Client: The target is an anti-anti-sigma factor from Pseudokineococcus: MGGVSDLGRPGSAPDEGTPVAPHEVAASHDGPLPSLEVVTADDGTGTLFLRGEVDLHAVETAGPDLDERLRTVATVHSGDVTFIDSMGLHCLITAAVAARGRQEKVRLVRPSRPVVQMLEITAMSDFFAVED

The starting minibinder is: PRRRRYAAAAERLGRPPRFTENEPAPLSLAQLERILRSMGLDVSDLEFDYEDEENGQFVYEVELEDGTILQVFKLKKKEIFNLGVYAN

The predicted pose of the binder on its target:
């Protein structure tokens, strides 16, 4: 996992023969990524990123308009989630319910094991289109 | 074993998660029992982990077959529950 799948231009990923750039760049900007973030595309479509511990603190940190942003979400990336509770589950369900109102399923891309297990034990897996 | 589990869980999470009875999807005992039964478990399989005084809750755990840990959070003052799952 954790794999760098960017086989782009030489020098941007060590092949490996690009020893310096990736590591050095990452180190200079490795401030913490938020546990919960909605990125909105130009067409208004949201992508939800979940990382690390997804709990009430993550929800509070994401700000007061979170539910409205969640309703725009078409895709969720949750491969870096290490812990999720019902507060985190609520965010996923909010997105899924809004998408169902649009006759769509939220794409859930490579969910981590805690996310998969939470959805299974709460019987919510069918609200999502799980993708690799 | 409980003390070692508690220390490991606290270290991984940094701080205990919290919830209130007003948060979305709090569970009754009957709902918790149903979820546990679907996994071949019951409440007696839950092991007490620690008391979270800051958030007024007791924390229980059980390791699932895939190696993840199911946490069950119970409010001290009411019989309602929350669930969390973390990676082993």
């Amino acid at each position: 996992m954790g794999g760098v799948s960017d086989l782009g231009r030489p020098g941007s990923a060590p092949d490996e023969g690009t020893p310096v750039a990736p590591h050095e760049v990452a180190a200079s900007h490795d401030g913490p990524l938020p546990s919960l973030e909605v990125v909105t595309a130009d067409d208004g479509t949201g992508t939800l990123f979940l990382r690390g511990e997804v709990d009430l603190h993550a929800v509070e940190t994401a700000g007061p308009d979170l539910d409205e942003r969640l309703r725009t979400v078409a895709t969720v990336h949750s491969g870096d989630v290490t812990f999720i509770d019902s507060m985190g589950l609520h965010c996923l369900i909010t997105a899924a319910v809004a998408a169902r109102g649009r006759q769509e399923k939220v794409r859930l891309v490579r969910p981590s094991r805690p996310v998969v297990q939470m959805l299974e034990i709460t019987a919510m897996s069918d609200f999502f289109a799980v993708e690799d | 074993p409980r003390r070692r589990r508690y220390a490991a869980a606290a270290e991984r999470l940094g701080r205990p998660p919290r919830f209130t009875e007003n948060e979305p999807a709090p569970l009754s005992l009957a709902q918790l029992e149903r979820i546990l039964r679907s996994m071949g478990l019951d409440v007696s399989d839950l092991e007490f982990d620690y008391e979270d005084e800051e958030n007024g809750q007791f924390v229980y755990e059980v390791e699932l077959e895939d190696g993840t840990i199911l946490q069950v959070f119970k409010l001290k003052k009411k019989e309602i529950f929350n669930l969390g799952v973390y990676a082993n």

Consultant: Every structure and every effect on binding discussed here comes from computation, not from measurement.

Client: What does Leu29Phe do, in the binder's first helix?

Consultant: Predicted binding is stronger, and this mutant becomes the template. Neither side chain keeps a contact with the target. The binder settles differently, so the effect may be indirect, but the contacts don't explain it.

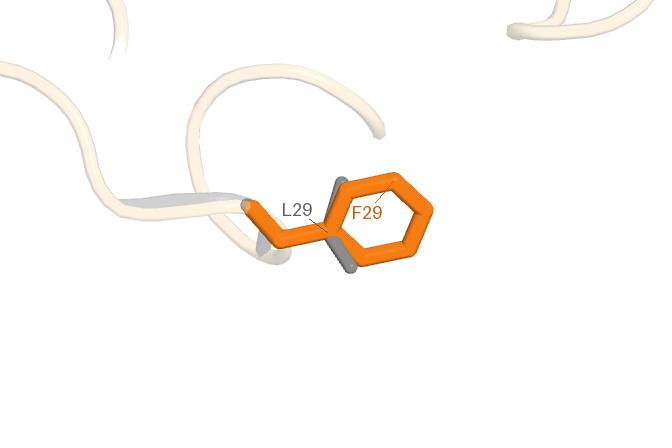
Leu29Phe, with the old side chain gray and the new one orange; target residues, blue in close-ups, are too distant to appear. Only one of the repeated predictions is pictured each time, with dashes for its possible hydrogen bonds; only those that persist from model to model count as bonds in the text.

Client: And Glu11Arg in a loop, with Met39Gln in the first helix?

Consultant: The pair strengthens predicted binding and is carried forward. Position 11 stays off the target, while Gln39 rests against the target's Ile121 as methionine did. The binder repositions, bringing its Leu13, Pro17 and Glu23 against the target's Phe83, Asp55 and Leu56, respectively. Neither substitution can be credited alone.

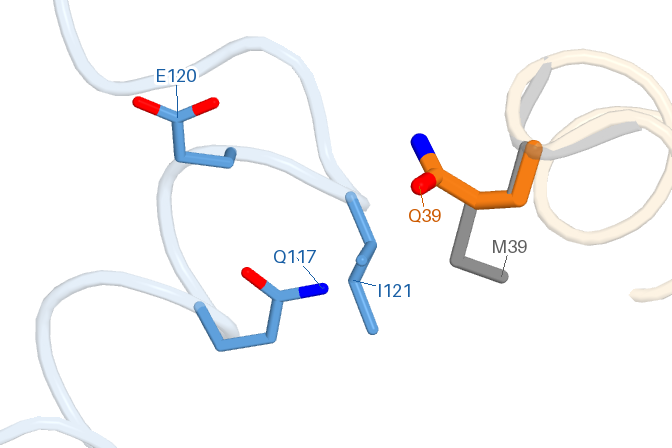
Met39Gln near the target's Gln117, Glu120 and Ile121, with the old binder laid onto the new pose.

Client: What about Ile35Leu, in the same helix?

Consultant: Predicted binding is essentially unchanged, so the template stays. Both hydrophobic isomers lie against the target's Ile121. The binder moves, and its loop at 23–25 gives up some contacts and makes another.

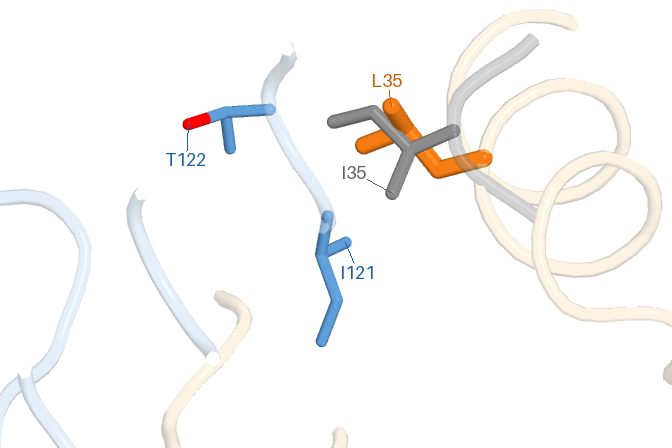
Ile35Leu beside the target's Ile121 and Thr122.

Client: Suppose Ile35Leu comes with Ala25Phe in that loop?

Consultant: Predicted binding is weaker. Ala25 touched the target's Ser86 and Met87; the larger ring reaches Ser86, Leu89 and Ile93. But the binder shifts, and its Leu13 leaves the target's Glu53 and Phe83. Since Ile35Leu alone was neutral, the ring seems poorly accommodated in this setting.

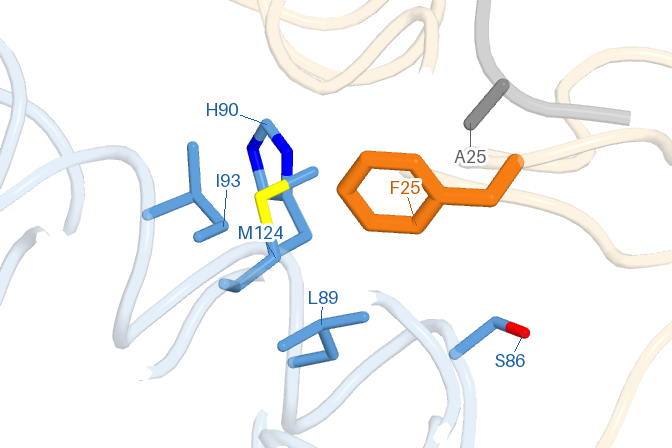
Ala25Phe among the target's Ser86, Leu89, His90 and Ile93, with the old binder laid onto the new pose.

Client: How does Glu65Pro fare, in the loop after the second strand?

Consultant: It makes no real difference to predicted binding and isn't kept. Neither residue engages the target, though the neighboring Asp66 now touches the target's Gln117.

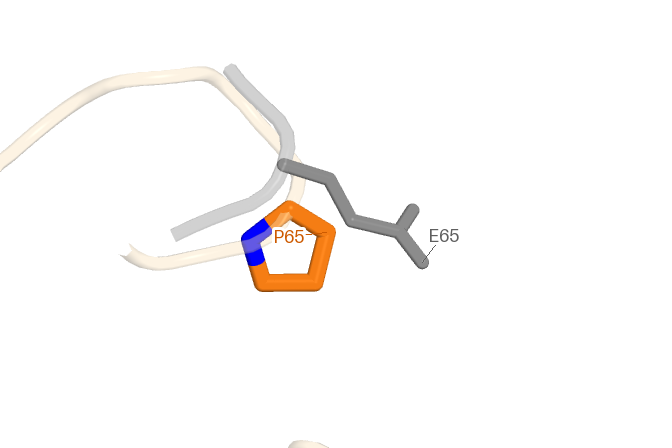
Glu65Pro, with no target residue near enough to draw.

Client: What about the loop substitutions Leu13Ala and Ala25Phe together?

Consultant: Predicted binding is stronger, making this the template. Phe25 lies against the target's Ser86, Leu89 and His90, a helical surface suited to a broad ring. Ala13 gives up leucine's contacts with the target's Glu53 and Phe83, and the binder's Arg12 takes over, forming a salt bridge to Glu53 and leaning on Phe83. Shrinking residue 13 plausibly makes room for a better partner for that acid, though the gain belongs to the pair.

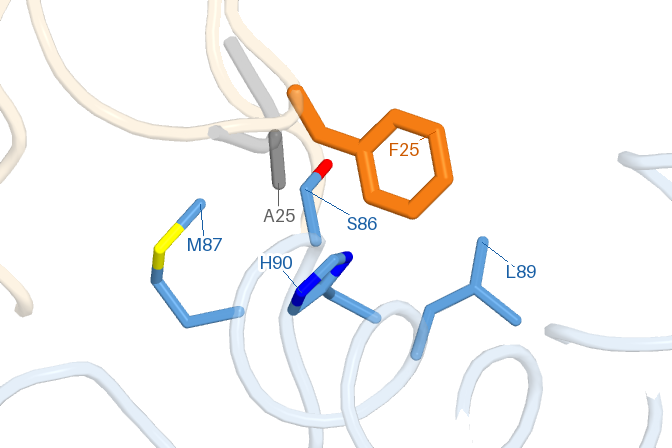
Ala25Phe beside the target's Ser86, Met87, Leu89 and His90.

Client: And Ser38Arg in the first helix, with Thr68Ser in the third strand?

Consultant: Predicted binding holds level, and so the template stands. Arg38 reaches the target's Ala123, where serine only grazed Ile121. Ser68, lacking threonine's methyl, loosens its contact with the target's Arg113, while the binder's Asp66 gains a salt bridge to that arginine. These changes may offset each other.

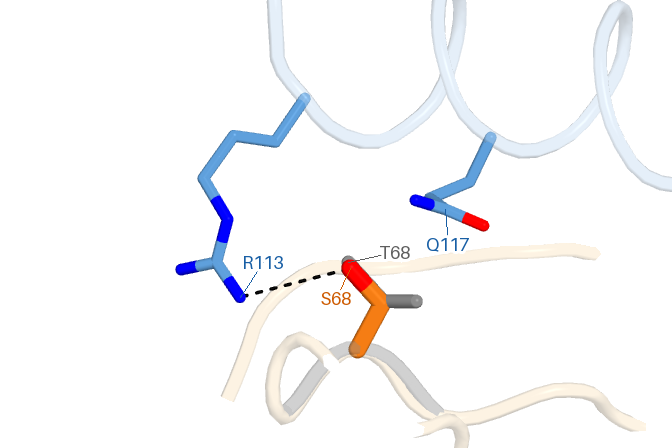
Thr68Ser near the target's Arg113 and Gln117.

Client: What if Thr68Ser is paired with Ile35Leu?

Consultant: That combination weakens predicted binding. Leu35 still meets the target's Ile121, and Ser68 and Asp66 behave as in the previous mutant. However, the binder's Arg12 loses its salt bridge to the target's Glu53, and its Arg18 and Glu23 leave the target's Leu56. Those distant losses may be the cost.

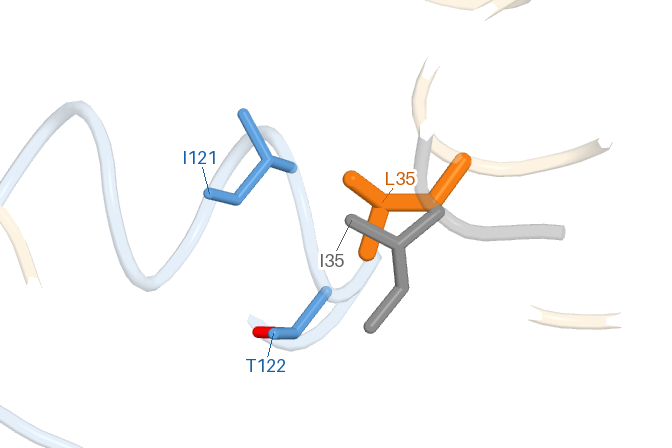
Ile35Leu next to the target's Ile121 and Thr122.

Client: How about Arg15Asn in a loop, with Gln71Tyr in the third strand?

Consultant: Predicted binding is far weaker. Arg15 formed salt bridges with the target's Glu53 and Asp55 and touched His57; short, neutral asparagine does none of this. Tyr71, like glutamine, only brushes the target's Phe83. The binder shifts and Arg12 also disengages, leaving that acidic patch without either arginine. Both substitutions could contribute.

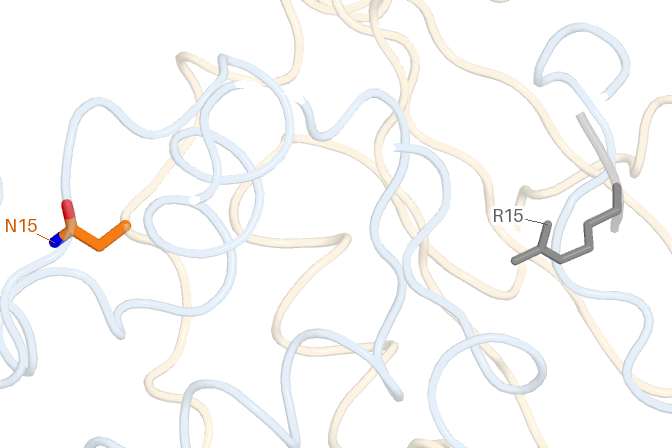
Arg15Asn, with the old binder laid onto the new pose and no target residue close enough to draw.

Client: And Leu64Met with Phe73Gln, in the second and third strands?

Consultant: This mutant has weaker predicted binding. Met64 keeps leucine's contact with the target's Gln117, but Gln73 loses the ring-to-ring contact with the target's Phe83. The binder's Arg12 lets go too. Removing the aromatic partner is the likelier cause, though it isn't isolated.

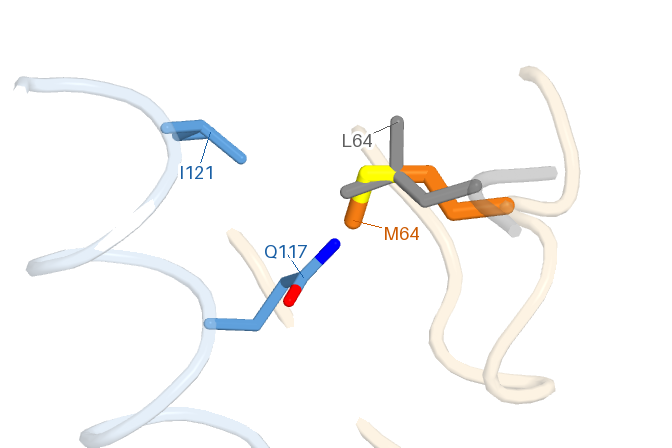
Leu64Met near the target's Gln117 and Ile121.

Client: What does Gln71Trp do alone?

Consultant: It makes predicted binding much weaker. Tryptophan sits against the target's Phe83, which glutamine hardly reached, but the binder's Arg12 loses both Phe83 and its salt bridge to Glu53. The bulky ring probably crowds out a more valuable interaction.

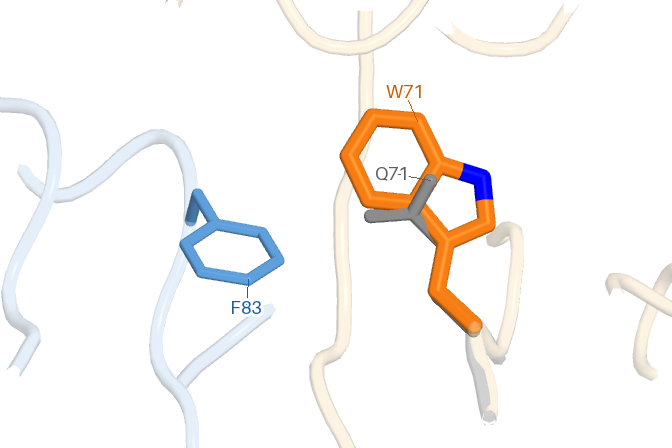
Gln71Trp beside the target's Phe83.

Client: What about Arg12Lys with Leu83Arg, in the binder's fourth strand?

Consultant: Predicted binding is far weaker, and no reliable bound arrangement emerges, so new contacts can't be described. In the template, Arg12 holds the target's Glu53 and Phe83, and the binder's Leu83 hydrogen-bonds to the target's Ser86, backbone to backbone. A long, charged side chain might disturb that pairing.

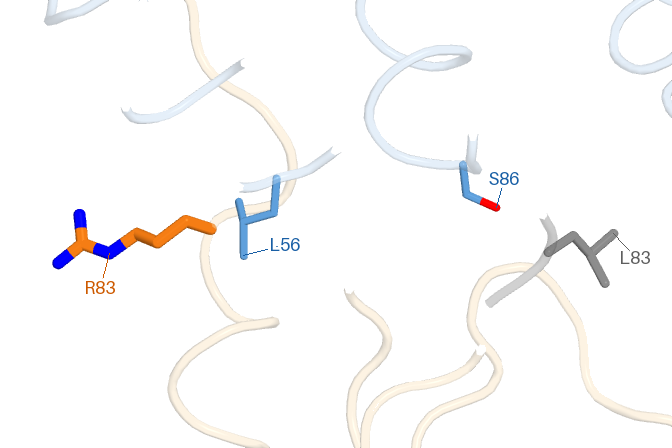
Leu83Arg near the target's Leu56 and Ser86, with the mutant laid onto the template's pose.

Client: And Arg12Lys with Gln71Met?

Consultant: Weaker predicted binding results. Lys12 keeps the charge but holds neither Glu53 nor Phe83 on the target, while Met71 moves against Phe83. Arginine's flat guanidinium may suit this spot better, or methionine may crowd the lysine out. The smaller loss hints that Leu83Arg added to the previous one.

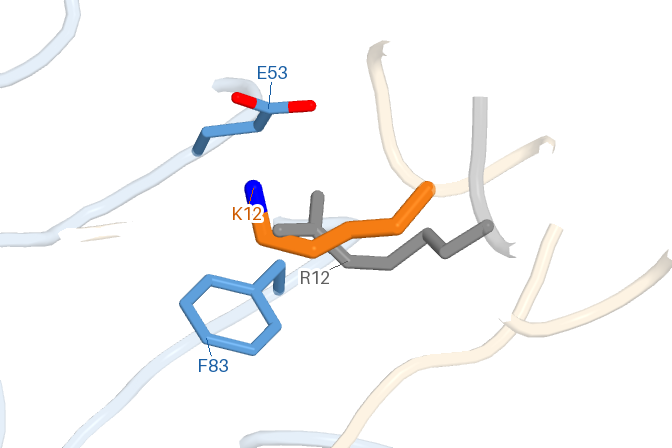
Arg12Lys near the target's Glu53 and Phe83.

Client: How do Ser38Phe and the loop substitution Asp66Asn fare?

Consultant: Together they leave predicted binding weaker. Phe38 reaches the target's Ala123. Asn66 retains the backbone hydrogen bond to the target's Arg113, but drops the contact with Gln117 and has no negative charge to complement the arginine. The binder's Phe25 also leaves the target's Leu89. Either substitution could be responsible.

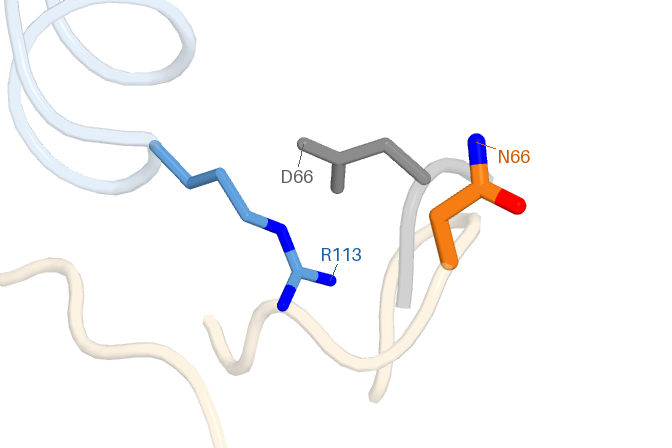
Asp66Asn beside the target's Arg113, with the old binder laid onto the new pose.

Client: What about Ser38Arg by itself?

Consultant: Predicted binding is about the same, and it isn't adopted. Arginine goes well beyond serine's light touch, hydrogen-bonding to the target's backbone at Glu120 and Ile121 and meeting Ala123. But the binder's Phe25 again leaves the target's Leu89, perhaps cancelling the benefit.

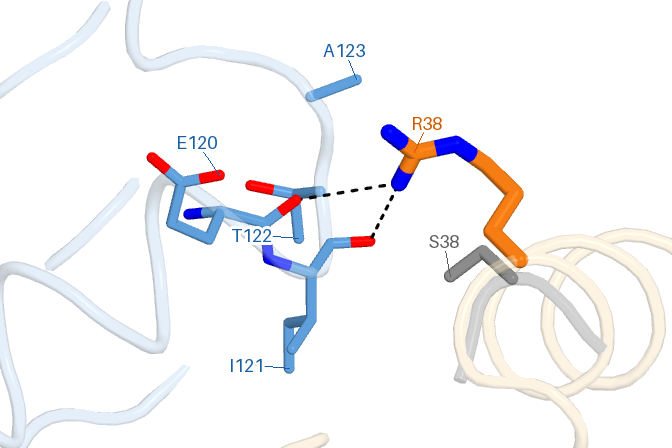
Ser38Arg alongside the target's Glu120, Ile121, Thr122 and Ala123.

Client: And Ile35Leu alone, on the present template?

Consultant: Here predicted binding is weaker, although the same substitution was neutral earlier. Contact with the target's Ile121 persists, but the binder's Glu23 leaves the target's Leu56, and its Asn82 loses a hydrogen bond to the target's Asp85. Isoleucine's branching may seat this template better, which could also explain the loss alongside Thr68Ser.

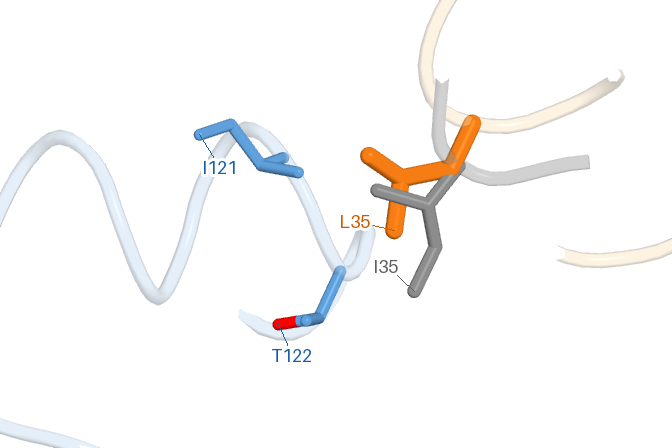
Ile35Leu with the target's Ile121 and Thr122.

Client: What happens with Leu64Met and Gln71Arg?

Consultant: Predicted binding becomes much weaker. Met64 still meets the target's Gln117, and Arg71 only skims the target's Phe83. The binder's Arg12 loses Phe83, and its Asn82 loses the hydrogen bond to the target's Asp85. Every replacement of Gln71 has come with residue 12 leaving that ring, suggesting glutamine allows it the room it needs.

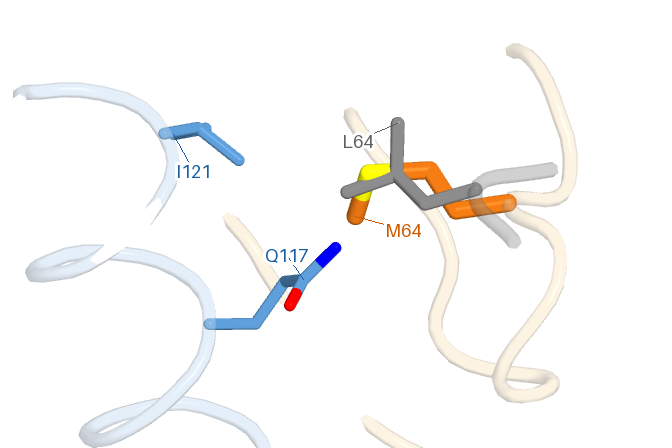
Leu64Met beside the target's Gln117 and Ile121.

Client: And Thr68Tyr with Asn82Thr, in the binder's fourth strand?

Consultant: The pair greatly weakens predicted binding. Tyr68 keeps contact with the target's Arg113 and adds a hydrogen bond. However, the binder's Asn82 hydrogen-bonded to the target's Asp85 and Ser86, whereas threonine scarcely reaches Ser86. Losing that amide's network is the likelier cause, though tyrosine may share the blame.

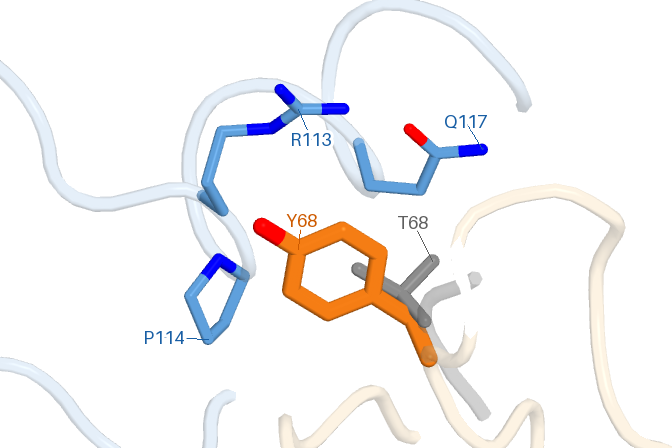
Thr68Tyr near the target's Arg113, Pro114 and Gln117.

Client: What about Arg15Glu with Ile35Ala?

Consultant: Predicted binding is weaker. Glu15 forfeits the salt bridges to the target's Glu53 and Asp55, which would be expected to repel it. Ala35 is too short for more than a slight touch on the target's Ile121. Both changes plausibly cost something.

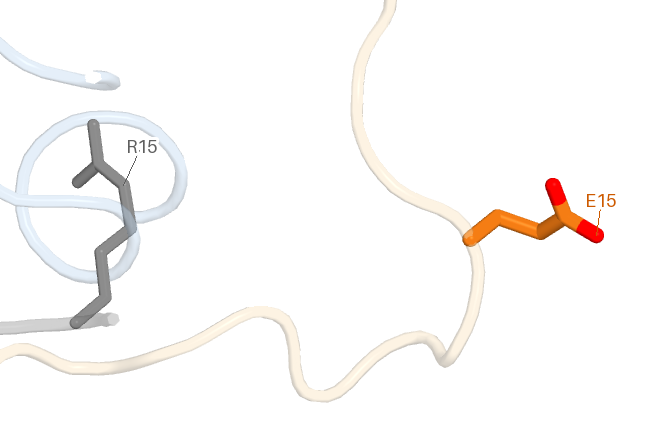
Arg15Glu, with the old binder laid onto the new pose and no target residue within drawing range.

Client: Which design is best overall?

Consultant: The template carrying Glu11Arg, Leu13Ala, Ala25Phe, Leu29Phe and Met39Gln. Its predicted binding is far stronger than the starting design's, and its interface is modelled with confidence. Its sequence is: PRRRRYAAAARRAGRPPRFTENEPFPLSFAQLERILRSQGLDVSDLEFDYEDEENGQFVYEVELEDGTILQVFKLKKKEIFNLGVYAN

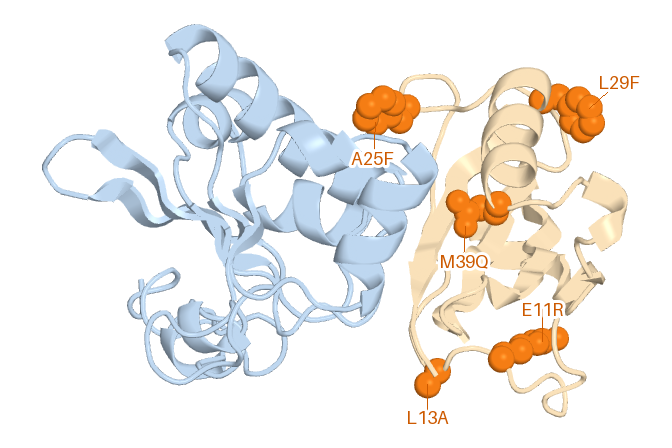
The final complex, with the target pale blue, the binder pale orange and side chains that differ from the start as orange spheres.

Client: So what does this target want from a binder?

Consultant: The predictions favor arginines at binder positions 12 and 15, facing the target's acidic Glu53 and Asp55. Around the target's Phe83, they favor Arg12 and an aromatic Phe73, with glutamine retained at 71. The binder's fourth strand pairs its Leu83 and Val85 backbone with the target's Ser86 and Ile84, while the amide of its Asn82 bonds to the target's Asp85 and Ser86.

Phe25 suits the target's Leu89 and His90 when accompanied by a small Ala13. Ile35 and Gln39 cover the target's Ile121, and Leu64, Asp66 and Thr68 line its Arg113 and Gln117. Phe29 helps without direct contact.

The predictions disfavor bulk at binder position 71 and leucine at 35 in this design. With less certainty, because the substitutions came in pairs, they also disfavor replacing either arginine, Phe73 or Asn82, or putting a charge at 83. An added contact is of little use if it displaces one the interface relies on.